The target is the flagellar protein FliS from Bacillus sp. FJAT-27225.

Target sequence: MDIETLEELLLGNTGLLISLRMGDGVQQVKVSQIIEVIDHLSEEWAESESIPKKAANLFVDLYAAAYSTLGLYSEEEMIRIEDAVDKIMDSVRKCWSDKTV

Starting antibody Fv, numbered sequentially along each chain: VH: QVQLVQSGAEVKKPGASVKVSCKASGYISRLDLISWVRQAPGQGLEWMGWIFLYNGATSYNQKLQGRVTMTTDTSTSTAYMELRSLRSDDTAVYYCARNRLTGHISFDYWGQGTLVTVSS VL: DIVMTQSPDSLAVSLGERATINCKSSQSLYVSEKGINALTWYQQKPGQPPKLLIYWASTRESGVPDRFSGSGSGTDFTLTISSLQAEDVAVYYCQSTRSVNLTFGQGTKLEIK

Backbone model:
């Protein structure tokens, strides 16, 4: 469970952001895998004052790239996509939240 | 700041294939798409499909399915469109264009166009 | 596929006068979660590739003069040039971005009367 795994889940040929842009929608198994990897990385970084630049590069456009695809989908699909992205972003925000500091 | 430069005009016979290139320079995000759009003489624009320059993932216009193949060469930032089994009604200017990473899904940069003429 | 129909096919307008081009879609282009319409306008001058003019039905691309405006919602859209200039002679296309099949209108040729 590392940053290279997260990159493949987001930007690989069947990655979340690629599938969304291609009109293939969101798969909940993929969403769960992404959340699991991000939550693991968040725990790994919990004692650090920083996160890797590669992680920041993956996160900076994640919401905006996913959100930009909503217009390709039906209203029901848009709601599912938005919910999935919101859950992913909850995990992303943990990566720079200090629980105690 | 982004530039898209296409290969030169081509003359082909019916039944042949053509491969048009589109070299991107300037800033291109990993999530930006290259689309191909064609325009027959005196006619409107027809979207042919799009491809991620980064990983080669594609989506094609269903009307052209089976005759069009889009590929990339990431080492040269070049997208390719190949149209097979050419017919006279494939005579057109073929454009490549960029789709944005975020915000709207519109074509903000266009190549200069490549004229493909199919004649016996 | 979403069918895009423009009207008129061509029009001639005197310099400094108002030009109006209409675009109708076979399905609604409204995107409720974003509060926008997935409709784009392009300008194609003779011998040139198309140029992005307006996205989301009413938002001008950077560098586009403010005499160009877009309006409409759902299935009915309008491109307006408030005061026609000589350099505005072009074919104008609307495009749906409401589905993966990015379909264009047939185009409207604008000439100077």
């Amino acid at each position: 469970m590392d940053i290279e795994t997260l990159e493949e889940l987001l930007l690989g040929n069947t990655g979340l952001l690629i599938s969304l842009r291609m009109g293939d929608g969101v798969q909940q198994v993929k969403v769960s895998q992404i959340i699991e990897v991000i939550d693991h990385l968040s725990e790994e970084w919990a004692e650090s004052e920083s996160i890797p630049k590669k992680a920041a590069n993956l996160f900076v456009d994640l919401y905006a790239a996913a959100y930009s695809t909503l217009g390709l989908y039906s209203e029901e699909e848009m709601i599912r996509i938005e919910d999935a992205v919101d859950k992913i972003m909850d995990s992303v925000r943990k990566c720079w939240s200090d629980k105690t500091v | 700041q982004v530039q898209l430069v296409q290969s030169g005009a081509e003359v082909k016979k019916p039944g042949a294939s053509v491969k048009v290139s589109c070299k991107a320079s300037g800033y291109i995000s990993r999530l930006d798409l290259i689309s191909w759009v064609r325009q027959a003489p005196g006619q409107g624009l027809e979207w042919m499909g799009w491809i991620f320059l980064y990983n080669g993932a594609t989506s094609y216009n269903q009307k052209l399915q089976g005759r069009v193949t889009m590929t990339t060469d990431t080492s040269t930032s070049t997208a390719y469109m190949e149209l097979r089994s050419l017919r006279s009604d494939d005579t057109a200017v073929y454009y490549c264009a960029r789709n944005r990473l975020t915000g709207h899904i519109s074509f903000d940069y266009w190549g200069q166009g490549t004229l493909v003429t199919v004649s016996s | 596929d979403i069918v895009m129909t423009q009207s008129p096919d061509s029009l001639a307008v005197s310099l400094g006068e108002r030009a109006t081009i209409n675009c109708k879609s076979s399905q609604s282009l409204y995107v409720s979660e974003k509060g926008i319409n997935a409709l784009t306008w392009y300008q194609q001058k003779p011998g040139q590739p198309p140029k992005l003019l307006i996205y989301w039905a009413s938002t001008r691309e950077s560098g586009v003069p403010d005499r160009f405006s877009g309006s409409g919602s759902g299935t009915d859209f309008t491109l307006t040039i408030s005061s026609l200039q000589a350099e505005d002679v072009a074919v104008y296309y609307c495009q749906s971005t409401r589905s993966v099949n990015l379909t264009f209108g047939q185009g409207t040729k604008l000439e100077i009367k």

Nothing here has been tested in the laboratory: all structures and effects on binding are computed predictions.

## Design 1

Heavy I105 rests against target L72, light S32 grazes E75 and M78, and light V100 meets M22. With heavy I105Y, light S32I and light V100I, is affinity lost against the reference, our best design so far?

Yes, predicted affinity falls, and the starting antibody remains the reference. Heavy Y105 adds target R21, light I32 meets E75, and light I100 keeps M22. Heavy L33 loses R21, so the tyrosine may simply displace a neighbor.

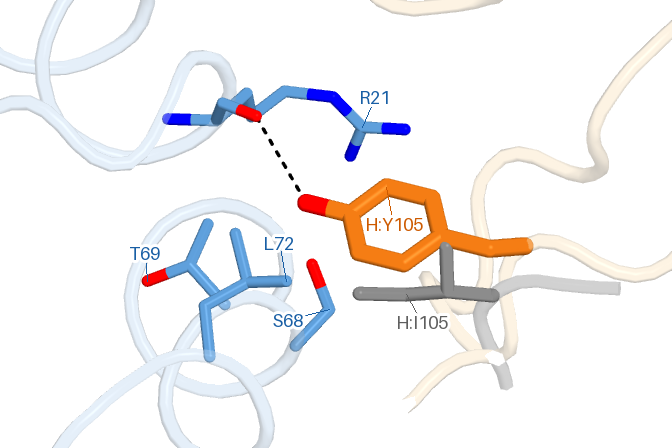
Heavy I105Y beside target R21 and L72, with the old side chain gray, the new one orange and the target's residues blue. Each close-up shows one of several predicted models, with close polar atoms joined by dashes; the text counts only contacts that most of the models share.

## Design 2

Heavy N55 hydrogen-bonds to the backbone of target L11, and light R98 to that of G71 and Y73. Do heavy N55H and light R98T enhance binding?

No, predicted binding is far weaker. The antibody cannot be placed reliably, so any explanation is tentative, but threonine is probably too short to make arginine's bonds.

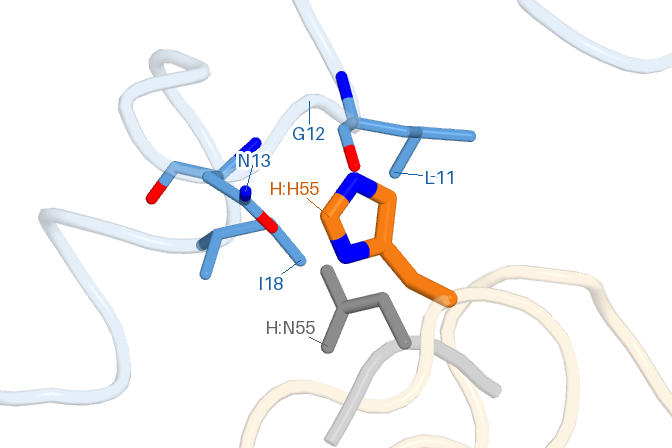
Heavy N55H near target L11, G12 and N13.

## Design 3

Heavy L33 lies against target R21, and heavy N55 bonds to L11. Can you tell me whether heavy L33F with heavy N55S loses or gains affinity?

It gains predicted affinity and becomes the reference. Heavy F33 covers both R21 and M22, taking over from heavy F52, while heavy S55 hydrogen-bonds to target N13. A broad ring and a small hydroxyl seem to suit these spots, though we cannot divide the credit.

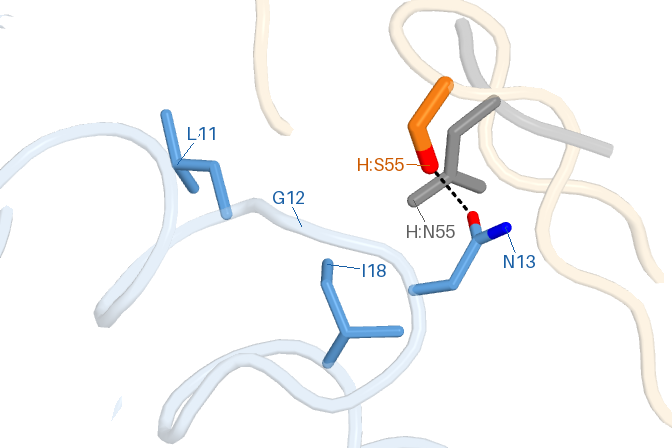
Heavy N55S near target L11 and N13.

## Design 4

In heavy CDR3, R100 and L101 bond through their backbones to target R21, L101 also touches A65, and I105 touches L72. Do heavy R100V, L101F and I105V cost affinity?

Yes, the computed affinity drops. Both backbone bonds disappear, and heavy F101 keeps only A65. Heavy V105 just brushes R21 and S68, perhaps too short to reach L72.

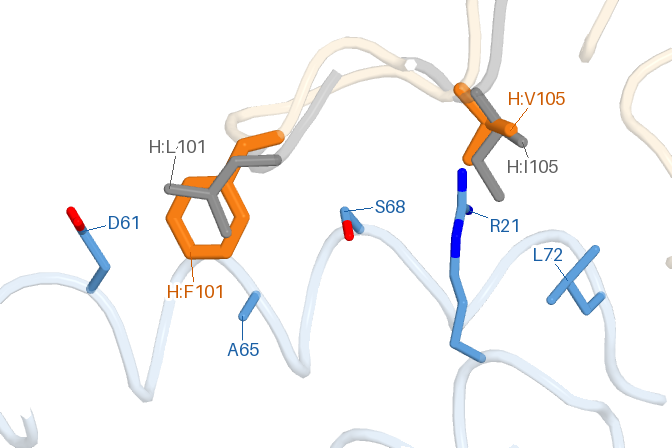
Heavy L101F and I105V among target R21, A65, S68 and L72.

## Design 5

Heavy R30 now leans on target L11, and heavy Y54 hydrogen-bonds to E7. Will heavy R30L and Y54I strengthen binding?

No, modelled binding weakens sharply. The antibody resettles, with heavy L30 at target L11, L58 and D61 and heavy I54 at N57, while heavy S55 loses N13. Isoleucine cannot hydrogen-bond to E7, which may remove an anchor.

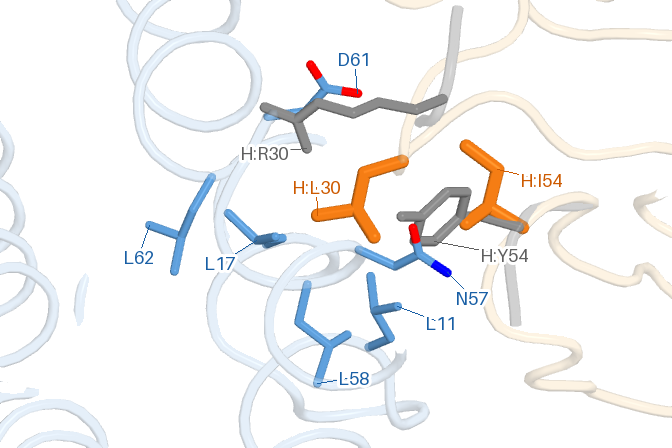
Heavy R30L and Y54I near target L11, N57, L58 and D61, with the old binder laid onto the new pose.

## Design 6

Heavy F33 spans target R21 and M22, and heavy S59 skims M22. Which way does affinity move with heavy F33L and S59T?

It is predicted to fall a long way. The antibody changes position: heavy L33 only grazes I18 and R21, heavy T59 meets N13, and heavy W50 leaves R21 and M22. The ring may have steadied this cluster, though the threonine could share the blame.

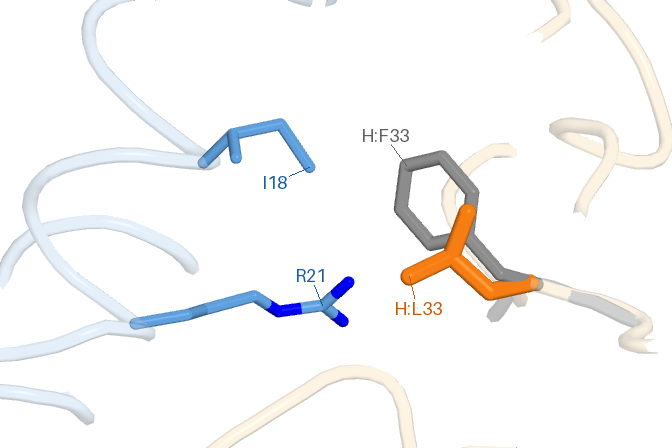
Heavy F33L near target I18 and R21, with the old binder laid onto the new pose.

## Design 7

Heavy R30 and L31 both contact target L11, and L31 also reaches D61. Is affinity lost with heavy R30L and L31I?

Yes, a loss is predicted. Heavy L30 brushes N57, and heavy I31 keeps only D61. Neither covers the hydrophobic L11, which plausibly explains the decline.

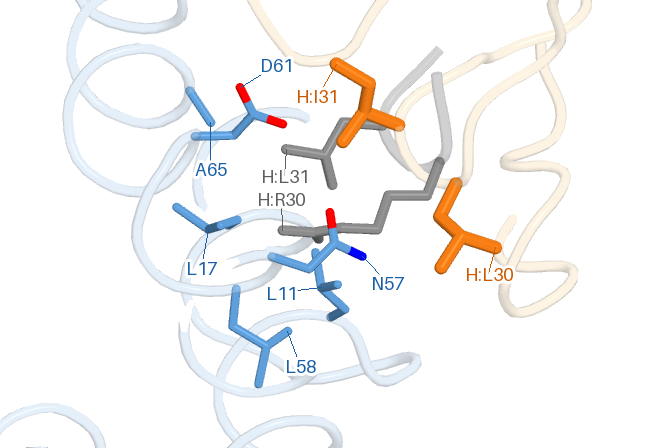
Heavy R30L and L31I near target L11, N57 and D61.

## Design 8

Heavy F52 sits against target I18, while heavy L101 touches A65 and bonds to R21. Do heavy F52R and L101E improve binding?

No, computed binding is much weaker. The antibody moves, leaving heavy R52 faintly touching A65 and heavy E101 bonded through its backbone to S68. Neither new charge finds a salt bridge, and these nonpolar sites probably tolerate them poorly.

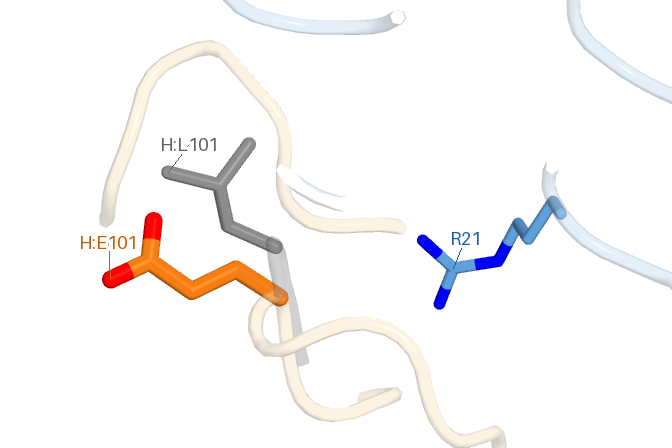
Heavy L101E and target R21, with the old binder laid onto the new pose.

## Design 9

Heavy F52 contacts target I18, and light E33 lies against M78 and the similarly negative E82. Would you expect a loss or a gain from heavy F52Y with light E33L?

The prediction is a gain, giving us a new reference. Heavy Y52 keeps I18, and light L33 nestles against M78 and I79. Trading repulsion for hydrophobic contact is the likely benefit, although the edits are not tested separately.

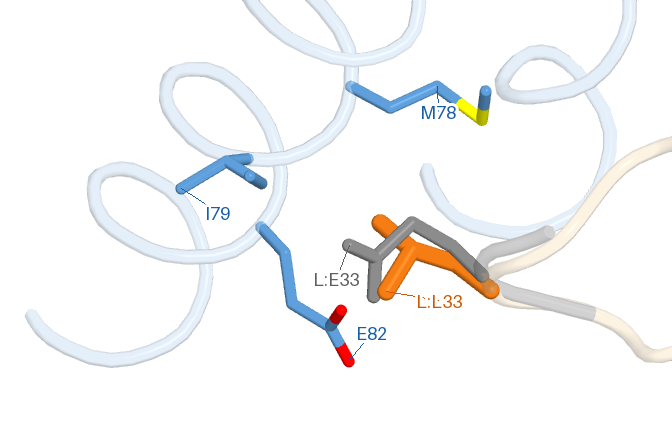
Light E33L beside target M78, I79 and E82.

## Design 10

Heavy F33 covers target R21 and M22, heavy S55 bonds to N13, and light R98 to G71 and Y73. Do heavy F33N, heavy S55R and light R98K lower affinity?

Yes, predicted affinity falls steeply. Heavy R55 forms salt bridges with target E7 and E8, but heavy N33 holds nothing consistently, and light K98 touches G71 without either bond. The new bridges apparently cannot repay those losses.

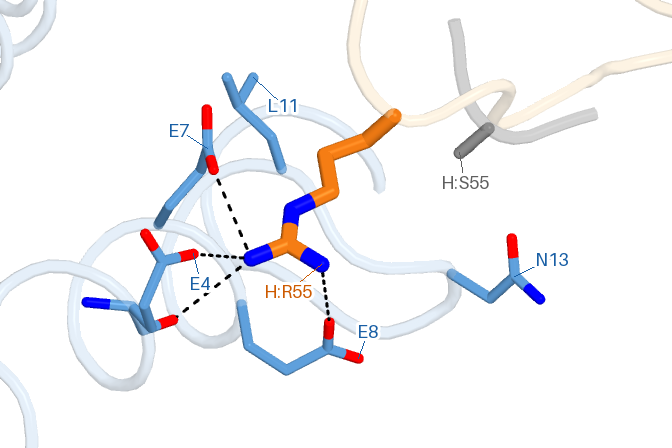
Heavy S55R near target E7, E8, L11 and N13.

## Design 11

Heavy F33 rests on target R21 and M22, and heavy A57 on N13. Is binding enhanced by heavy F33D and A57S?

No, modelled binding is greatly reduced. Heavy D33 makes a salt bridge with R21, and heavy S57 bonds to N13 and touches I18. Yet position 33 loses M22, and heavy CDR3 loses its backbone bonds to R21. Nonpolar coverage seems more valuable here than charge.

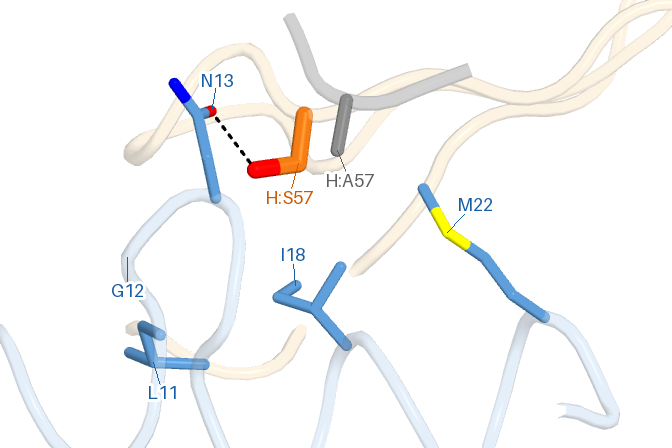
Heavy A57S near target N13 and I18.

## Design 12

Heavy N99 grazes target R21, and light I36 has no lasting contact. Does heavy N99E with light I36V lose or gain affinity?

Neither: predicted affinity is about the same, and the reference stays. Light V36 remains uninvolved. Heavy E99 forms a salt bridge with R21, but heavy R100 and L101 lose their backbone bonds to it, so the changes may cancel.

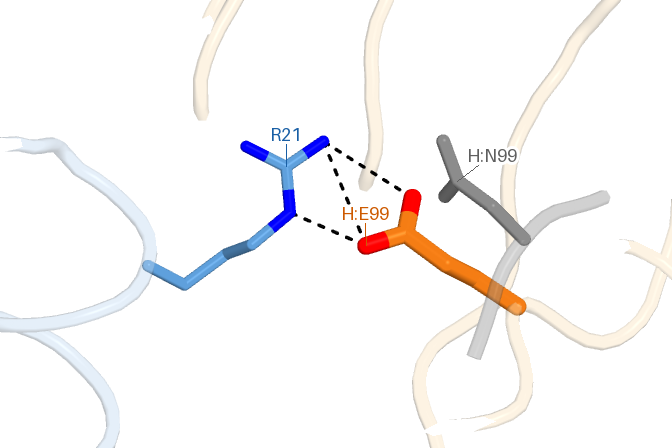
Heavy N99E beside target R21.

## Design 13

Heavy Y52 touches target I18, heavy N99 skims R21, and heavy R100 bonds to R21 through its backbone. Do heavy Y52F, N99E and R100Q sacrifice affinity?

No, predicted affinity rises, and this becomes the reference. Heavy E99 again pairs with R21, heavy Q100 makes no persistent contact, and heavy F52, L31 and Y54 all gain L11. Since the bridge brought no clear gain in design 12, better coverage of L11 or removal of a positive charge near R21 may be what helps.

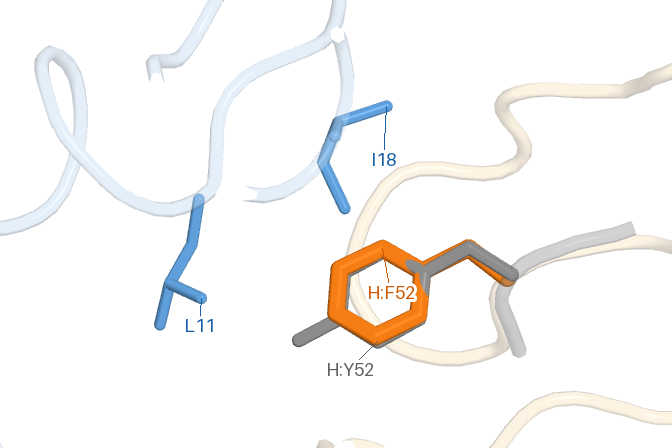
Heavy Y52F beside target L11 and I18.

## Design 14

Heavy G103 lightly touches target A64 and S68, and light R98 bonds to the backbone of G71 and Y73. Do heavy G103Y and light R98W tighten binding?

No, computed binding is far poorer. Heavy Y103 only brushes S68, and light W98 touches G71 without the bonds. Threonine, lysine and tryptophan at light 98 all accompany large losses, suggesting that arginine's reach and multiple hydrogen-bond donors matter, though none is tried alone.

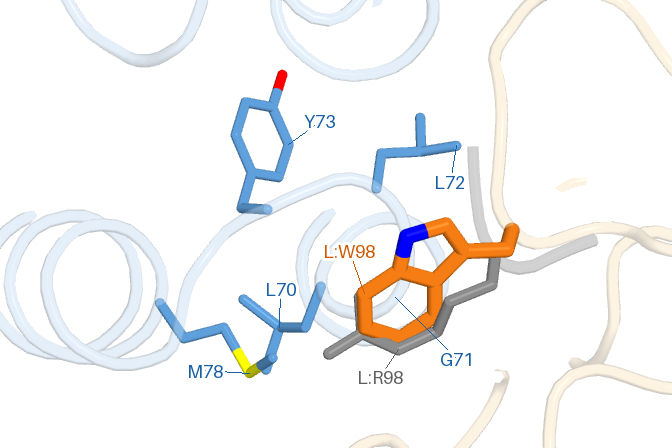
Light R98W near target G71 and Y73.

## Design 15

Heavy L101 touches target A65 and bonds through its backbone to S68, while light K34 lies along Y67 and L70. Is heavy L101M with light K34L a loss or a gain?

Predicted affinity hardly changes, so the reference stands. Heavy M101 reaches L11, L17 and A65, while light L34 keeps only L70. One contact gain may offset the other's loss.

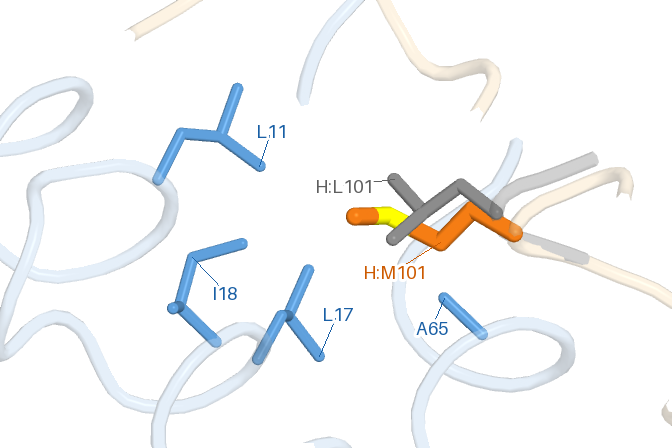
Heavy L101M among target L11, L17 and A65.

## What does FliS want from a binder?

Design 13 is the best overall, with a confidently modelled interface and far stronger predicted binding than the start. It carries heavy L33F, N55S, N99E and R100Q, and light E33L.

Final sequence: VH: QVQLVQSGAEVKKPGASVKVSCKASGYISRLDFISWVRQAPGQGLEWMGWIFLYSGATSYNQKLQGRVTMTTDTSTSTAYMELRSLRSDDTAVYYCAREQLTGHISFDYWGQGTLVTVSS VL: DIVMTQSPDSLAVSLGERATINCKSSQSLYVSLKGINALTWYQQKPGQPPKLLIYWASTRESGVPDRFSGSGSGTDFTLTISSLQAEDVAVYYCQSTRSVNLTFGQGTKLEIK

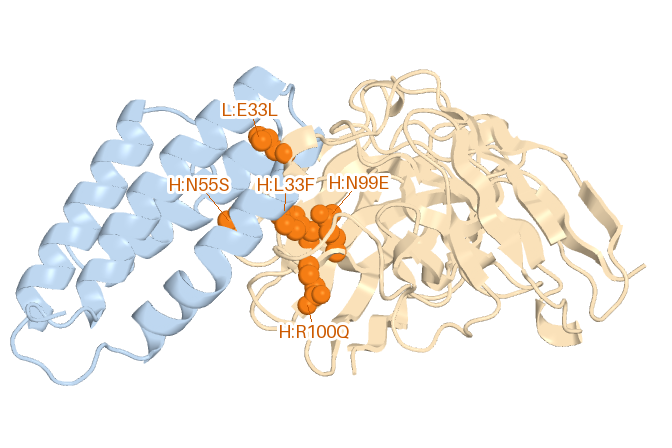
The whole final complex, with the target pale blue, the binder pale orange and the side chains that differ from the start as orange spheres.

On the heavy chain, the predictions favor aromatic rings at 33, 50 and 52 over target L11, I18, R21 and M22, with leucine at 31 also covering L11. They favor tyrosine at 54 for E7, a small serine at 55 for N13, and glutamate at 99 for R21, at least alongside F52 and Q100. Leucine or methionine at 101, threonine at 102 and isoleucine at 105 suit the helical face from target D61 to L72.

On the light chain, they favor arginine at 98 for the backbone of target G71 and Y73, and nonpolar residues at 31 and 33 around M78.

They disfavor a negative charge beside target E82, charges at heavy 52 and 101, and giving up the heavy 33 ring or the light 98 arginine, even in designs that gain a salt bridge. Because these edits always come in groups, each preference remains an inference.